Nanobody variants against a gammaproteobacterial RNA methyltransferase

Target, an RNA methyltransferase from Gammaproteobacteria: MTQPEGFSCIGLINPKSPENVGAIMRAAGCYGVASVFYTGTRYDRAKQFVTDTKRVSDHIPLIGVERLQDVLPLGCVPVAVEMVEGAVELPRYRHPRRAFYIFGSEDEQLAKTREIREWCRDVVYIPTIGCMNLAASVNVVLYDRLAKGNRMQE

Starting nanobody: AVQLQASGGGFVQPGGSLRLSCAASGFTGPILYMGWFRQAPGKEREFVSYINVASGRTYYEDSVKGRFTISRDNSKNTVYLQMNSLRAEDTATYYCAAEILSSSGKPLKEYWGQGTQVTVSS

Here is the predicted structure of the unmutated complex.
Amino acid sequence: MTQPEGFSCIGLINPKSPENVGAIMRAAGCYGVASVFYTGTRYDRAKQFVTDTKRVSDHIPLIGVERLQDVLPLGCVPVAVEMVEGAVELPRYRHPRRAFYIFGSEDEQLAKTREIREWCRDVVYIPTIGCMNLAASVNVVLYDRLAKGNRMQE
Amino acid sequence: AVQLQASGGGFVQPGGSLRLSCAASGFTGPILYMGWFRQAPGKEREFVSYINVASGRTYYEDSVKGRFTISRDNSKNTVYLQMNSLRAEDTATYYCAAEILSSSGKPLKEYWGQGTQVTVSS
């Protein structure tokens, strides 16, 4: 099976749960995500109570930063994943060949994410009836990207 | 000061091969990505290949996949681009790039080497 070439990174706004971050890192390994960045201090405090000595995701950088805007890779399009007015429905979205996907926290605080959302070129949402878990949302977006392969935006 | 020293360009006939190299020095923070971009006359600079320094995972533009191979010598902070089965459309100035964290939680900074010319012509 030929897989499309592309470059992606993930940004997480103030994540809390080591279980969600761990699941996201496993997904990053499966989909070939280059790096995962996060802001805030909640994950750093929580992770000190979880031992993880053997994971495939240990080779993918997981890096705490002050601002996600400071770590946009060269030529990447920042894409916010959030249900807000003007967002594009994920099934109709054409992913950039080089993308930095930005996800909000588990307990969702839209006002705190407004600056980052407005900095992003694109905003997409997953059209579901109920709220989706953070790690599940990451997996859905990454699989949608994989499935759309050769139809990525130039 | 961070410096990227690129070399290895030249003239080659279609179907030929070239190997580019780029050595990084003067950095104080961890290098996240190193790789190559290219710019043909009258066109915008385009991504060619990256290597994720920590994981060793490589990335390629679709048009070069299977023909170009990026690799890294960790002991020398040097990346190489082996270019096989070269075509006229690969003619461009090739630029080495590195994205380096200055310290934890600080901006990711981009650095560029001087271009090296690759010309593929009969």

The site on the target combines strand residues, including Phe7, Ser35, Phe37 and Ile63, with loops bearing Ala34, His59, Pro61, Pro73 and Leu74. Alongside this largely nonpolar set are charged residues such as Glu5, Glu66, Asp70 and Arg97. The nanobody meets the site with its three variable loops, CDR1 to CDR3, and part of its framework. Numbering runs sequentially along each chain and follows no antibody scheme.

All structures and changes in binding here are computed from predicted interfaces, not measured. Each variant is made from, and compared with, the best design so far, called the parent.

1. Problem: N52Y and S55R put two larger side chains into CDR2. How does the complex respond? Solution: The pair is predicted to destabilize it greatly. In the parent, binder Asn52 hydrogen-bonds to the backbone of target Ala34, while binder Ser55 rests against target His59 and shares a backbone hydrogen bond with it. The variant cannot be placed reliably, so its contacts are unknown. Crowding is plausible, but neither edit can be blamed alone. The parent stays.

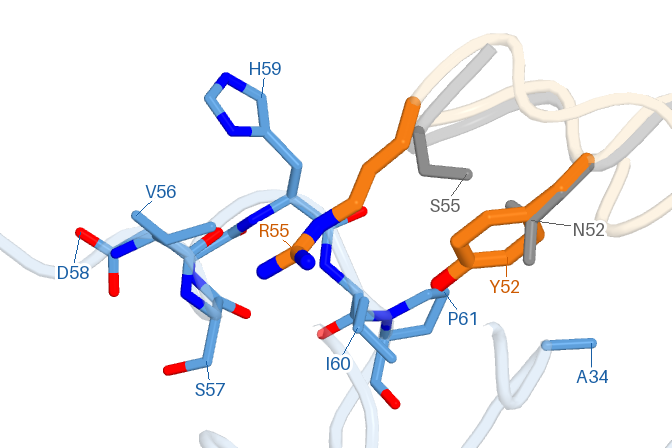
N52Y and S55R are laid onto the parent's pose near target Ala34, His59 and Pro61, with old side chains gray, new ones orange and target residues blue. Dashes in these pictures mark polar contacts in a single prediction; some don't hold up in repeat predictions, and the text doesn't count them.

2. Problem: What happens when S55G removes a CDR2 side chain? Solution: Predicted stability is about the same, and the parent is kept. Gly55 only grazes target His59, giving up serine's packing and backbone hydrogen bond, so those contacts appear to contribute little.

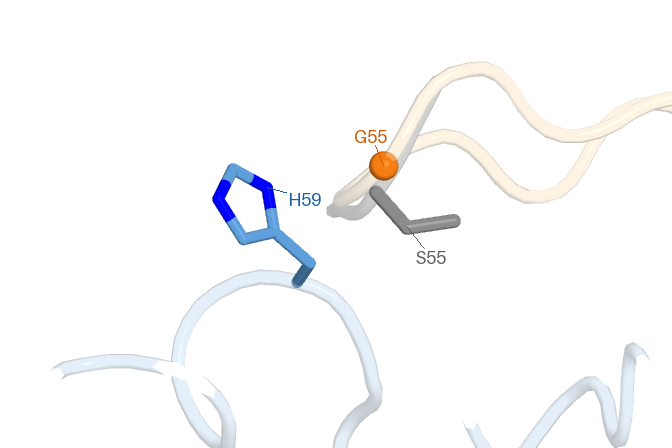
S55G is shown beside target His59.

3. Problem: Y33W exchanges one aromatic residue for another in CDR1. What is the effect? Solution: A large destabilization is predicted. Binder Tyr33 lies against target Phe7 and Pro73 and hydrogen-bonds to target Ser35. With tryptophan, no dependable binding arrangement emerges. Its larger ring system may fit poorly, and it lacks tyrosine's hydroxyl. Tyr33 is retained.

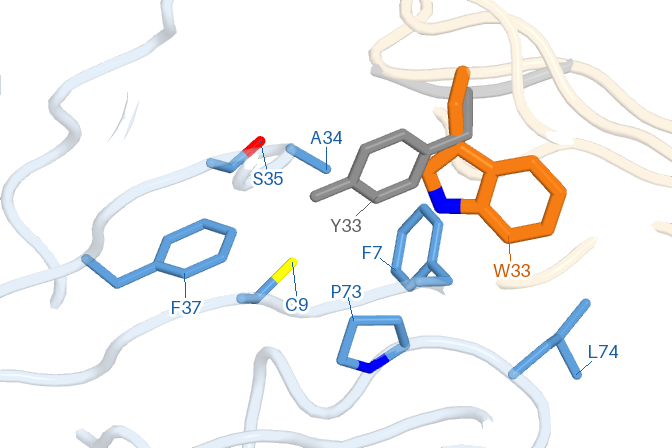
Y33W is overlaid on the parent's pose among target Phe7, Ser35 and Pro73.

4. Problem: P30R in CDR1 and G105R in CDR3 add two arginines. How does this variant compare? Solution: It is predicted to stabilize the complex. Binder Pro30 has no lasting target contact, whereas Arg30 brushes target Pro61 and Ile63. Binder Arg105, like the glycine before it, only skims target Glu66. Elsewhere, binder Tyr50 replaces binder Phe47 against target Arg98, and binder Glu110 leaves target Leu74. Added positive charge may suit the site's acidic residues, but these light contacts do not show which edit helps. Both enter the new parent.

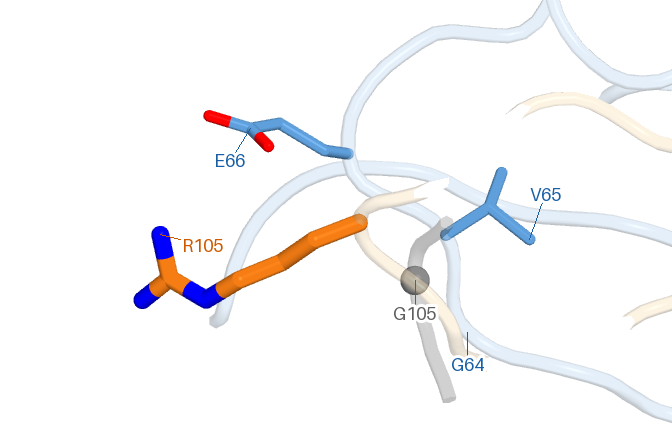
G105R appears with target Gly64, Val65 and Glu66.

5. Problem: R30L makes a CDR1 position nonpolar, and S55T adds a methyl group in CDR2. What follows? Solution: The modelled complex is about as stable as before. Leu30 loses arginine's faint contacts with target Pro61 and Ile63. Thr55 keeps serine's packing against target His59 and also reaches Ile60, while binder Phe47 returns to target Arg98. These changes may be minor or may cancel, and neither edit is kept.

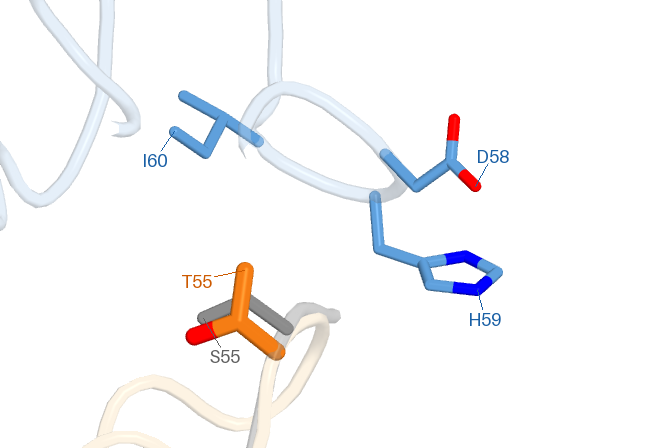
S55T is drawn with target Asp58, His59 and Ile60.

6. Problem: L108I swaps a CDR3 leucine for its isomer. Does stability change? Solution: The edit is predicted to destabilize the complex sharply. Yet either residue touches target Val71 and forms a backbone-to-backbone hydrogen bond with target Asp70. Elsewhere, binder Phe47 gains contact with target Arg98, and binder Glu61 comes near target Glu154. Those like charges could repel, but the local contacts do not explain so large a loss. Leu108 stays.

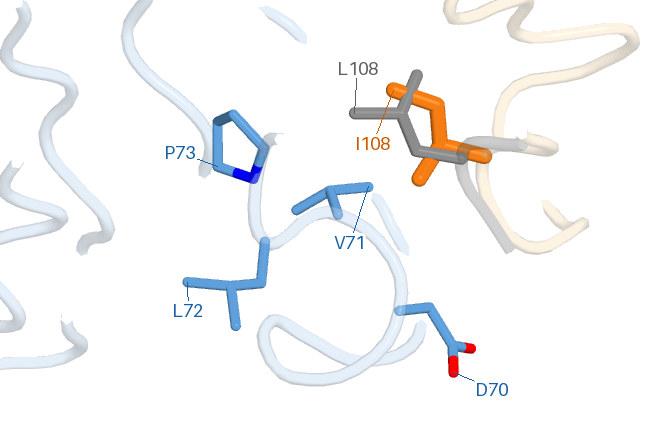
L108I is shown near target Asp70, Val71 and Pro73.

7. Problem: What does replacing a CDR3 lysine with glycine, K106G, do? Solution: It is predicted to stabilize the complex. Neither residue holds a steady contact with the target, but neighboring binder Arg105 now settles against target Gly64 and Val65, and binder Phe47 regains target Arg98. Glycine permits backbone angles that other residues disfavor, so it may let the loop seat Arg105 better. This variant becomes the parent.

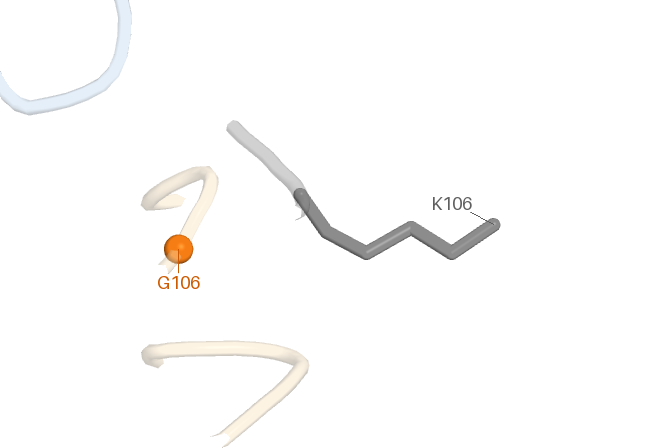
K106G is shown with no target residue near enough to draw.

8. Problem: Y33P in CDR1 is combined with S55G in CDR2. How does the pair fare? Solution: The prediction is a strongly destabilized complex, with no trustworthy placement of the nanobody. Proline removes the aromatic ring that meets target Phe7 and Pro73 and the hydroxyl available to Ser35, and it restricts the backbone. Glycine removes the side chain beside target His59. Since S55G alone is neutral in an earlier parent, Y33P is the likelier cause. Both are dropped.

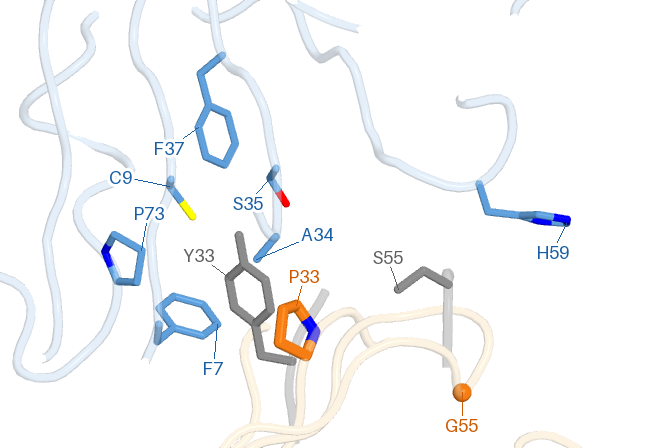
Y33P and S55G are superimposed on the parent's pose near target Phe7, Ser35, His59 and Pro73.

9. Problem: Y33T puts a small hydroxyl-bearing residue in CDR1. What is the result? Solution: This edit is predicted to destabilize the complex severely, and the parent stands. The variant's binding geometry is uncertain, but threonine is probably too short to span target Phe7 and Pro73 while bonding to Ser35 as tyrosine does.

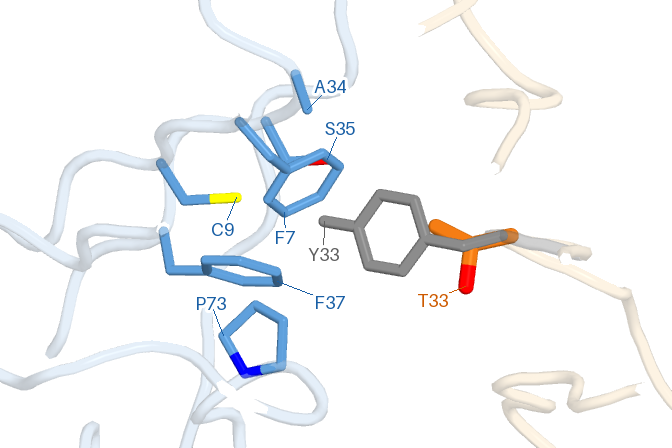
Y33T is laid onto the parent's pose beside target Phe7, Ser35 and Pro73.

10. Problem: N52V trades a polar amide in CDR2 for a small nonpolar side chain. How does the complex respond? Solution: It is predicted to be stabilized. Asparagine's hydrogen bond to the backbone of target Ala34 gives way to valine packing against Ala34 and Pro61. Binder Tyr59 now hydrogen-bonds to that backbone, and binder Tyr33 adds packing against target Ser35, although binder Ala54 loses target Pro61. A compact hydrophobic group seems to suit these nonpolar neighbors, with the target backbone still finding a polar partner. N52V joins the parent.

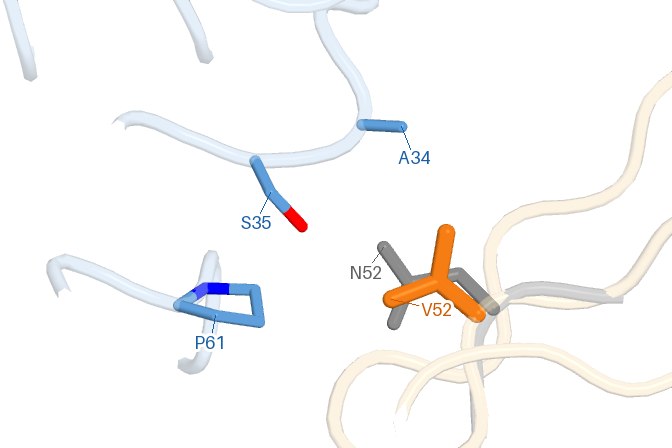
N52V appears with target Ala34, Ser35 and Pro61.

11. Problem: With Val52 now in the binder, what does Y33T do? Solution: Again, it is predicted to destabilize the complex greatly. The parent's Tyr33 nestles against target Phe7, Ser35 and Pro73 and hydrogen-bonds to Ser35, while the variant has no reliable pose. Val52 apparently cannot compensate for the missing ring, so the parent is unchanged.

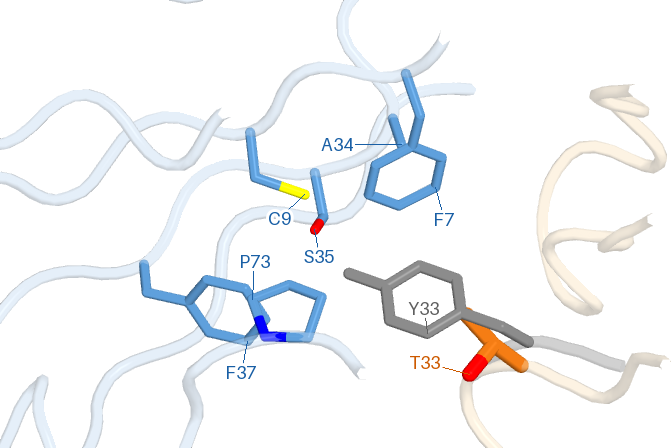
Y33T is drawn among target Phe7, Ala34, Ser35 and Pro73.

12. Problem: P107K replaces a rigid CDR3 residue with a flexible, positive one. What is the effect? Solution: Predicted stability is essentially unchanged. Lysine lies against target Asp70 as proline does, without forming a salt bridge. The variant also loses two contacts present in this parent: the backbone hydrogen bond from binder Arg105 to target Glu66, and binder Glu110's packing against target Leu74. Opposite charges can be neighbors without a net gain. Pro107 remains.

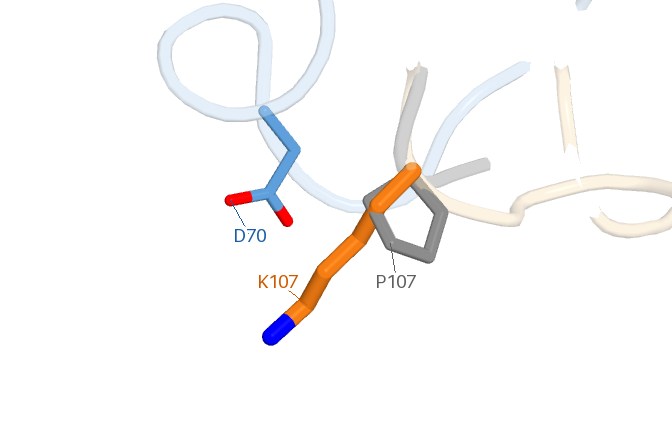
P107K is shown next to target Asp70.

13. Problem: Y33D introduces an acid in CDR1, and Y59F removes a hydroxyl in CDR2. What results? Solution: Together they are predicted to destabilize the complex heavily, leaving its geometry unresolved. Aspartate puts a charge where tyrosine meets target Phe7, Ser35 and Pro73. Binder Tyr59 lies against target Phe7 and Ala34 and hydrogen-bonds to the backbones of Gly32 and Ala34, bonds a phenylalanine side chain cannot make. Losing Tyr33 could be enough, so the cost of Y59F is unknown. Neither edit is kept.

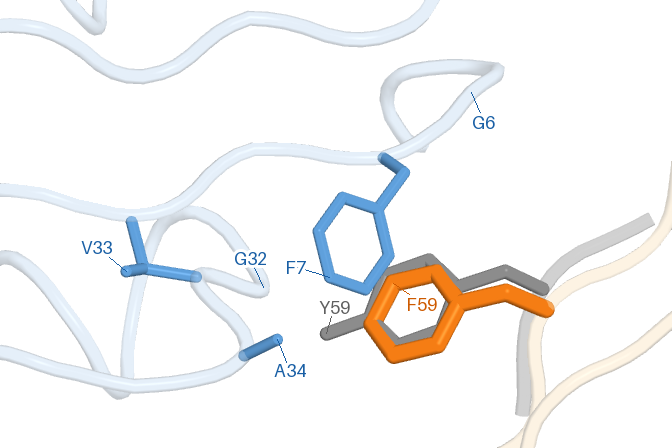
Y59F appears with target Phe7, Gly32 and Ala34.

14. Problem: How does Y33T fare together with A54S, which adds a hydroxyl in CDR2? Solution: A large destabilization is predicted, and the parent is retained. Binder Ala54 only brushes target His59, and the variant is placed too uncertainly to show what serine does. Y33T alone behaves similarly, so losing tyrosine's contacts with target Phe7, Ser35 and Pro73 probably accounts for the result.

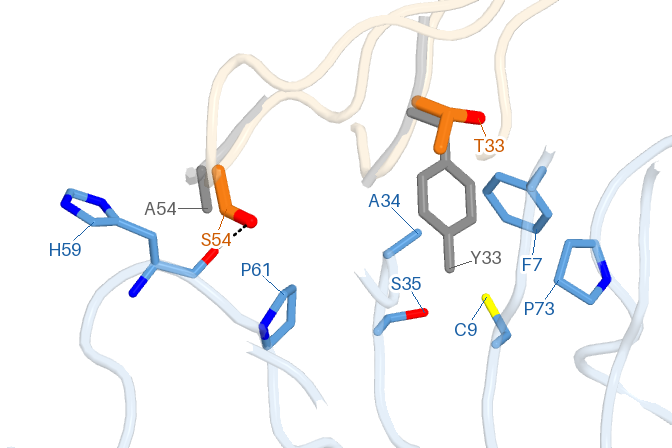
Y33T and A54S are shown with target Phe7, Ser35, His59 and Pro61.

15. Problem: R30G in CDR1 and L108V in CDR3 both reduce side-chain size. What happens? Solution: The pair leaves predicted stability about level and is not carried forward. Gly30 loses arginine's light touch on target Pro61 and Ile63, and binder Leu32 also loses target Ile63. Val108 preserves leucine's contact with target Val71 and its backbone hydrogen bond to target Asp70. Valine branches next to the backbone just as isoleucine does, so such branching alone is unlikely to explain the L108I result.

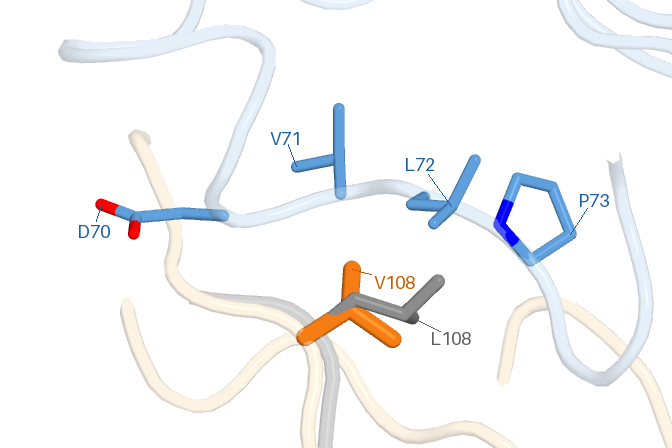
L108V is drawn near target Asp70, Val71 and Pro73.

The best design overall is variant 10, carrying P30R, N52V, G105R and K106G: AVQLQASGGGFVQPGGSLRLSCAASGFTGRILYMGWFRQAPGKEREFVSYIVVASGRTYYEDSVKGRFTISRDNSKNTVYLQMNSLRAEDTATYYCAAEILSSSRGPLKEYWGQGTQVTVSS

Together these edits are predicted to stabilize the complex greatly relative to the start, and the interface is modelled with confidence.

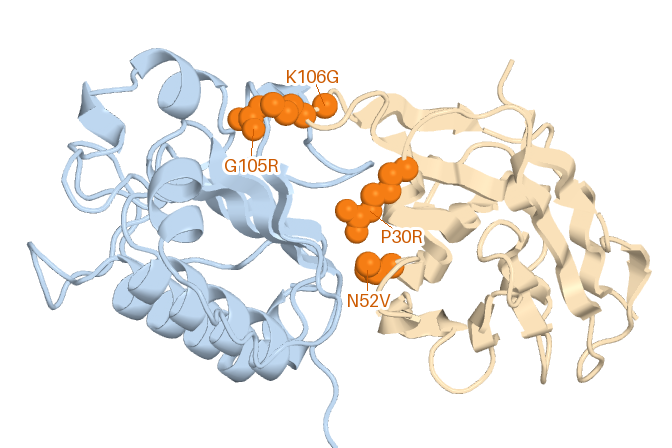
The whole final complex shows the target in pale blue and the binder in pale orange, with side chains that differ from the start as orange spheres.

The predictions favor a binder built around Tyr33, whose ring and hydroxyl appear well matched to target Phe7, Pro73 and Ser35. In CDR2, they favor a compact nonpolar residue at binder position 52, against target Ala34 and Pro61, while binder Tyr59 supplies hydrogen bonds to the target backbone. Binder Leu32 and Leu101 cover target Ile63, binder Phe37, Glu99 and Trp112 meet target Leu74, and binder Asp62 and Lys65 form salt bridges with target Arg97 and Glu5, though no variant edits these positions.

In CDR3, the favored design has arginine at 105 followed by glycine. In the final model, Arg105 forms salt bridges with target Asp44 and Glu66 and lies along target Gly64 to Glu66, although its benefit is never separated from that of P30R. Leucine suits binder position 108, with valine tolerated alongside R30G. Binder positions 30 and 107 seem permissive, as does 55 for small residues. The predictions argue against replacing Tyr33, placing isoleucine at 108, or putting bulky residues at 52 and 55 together.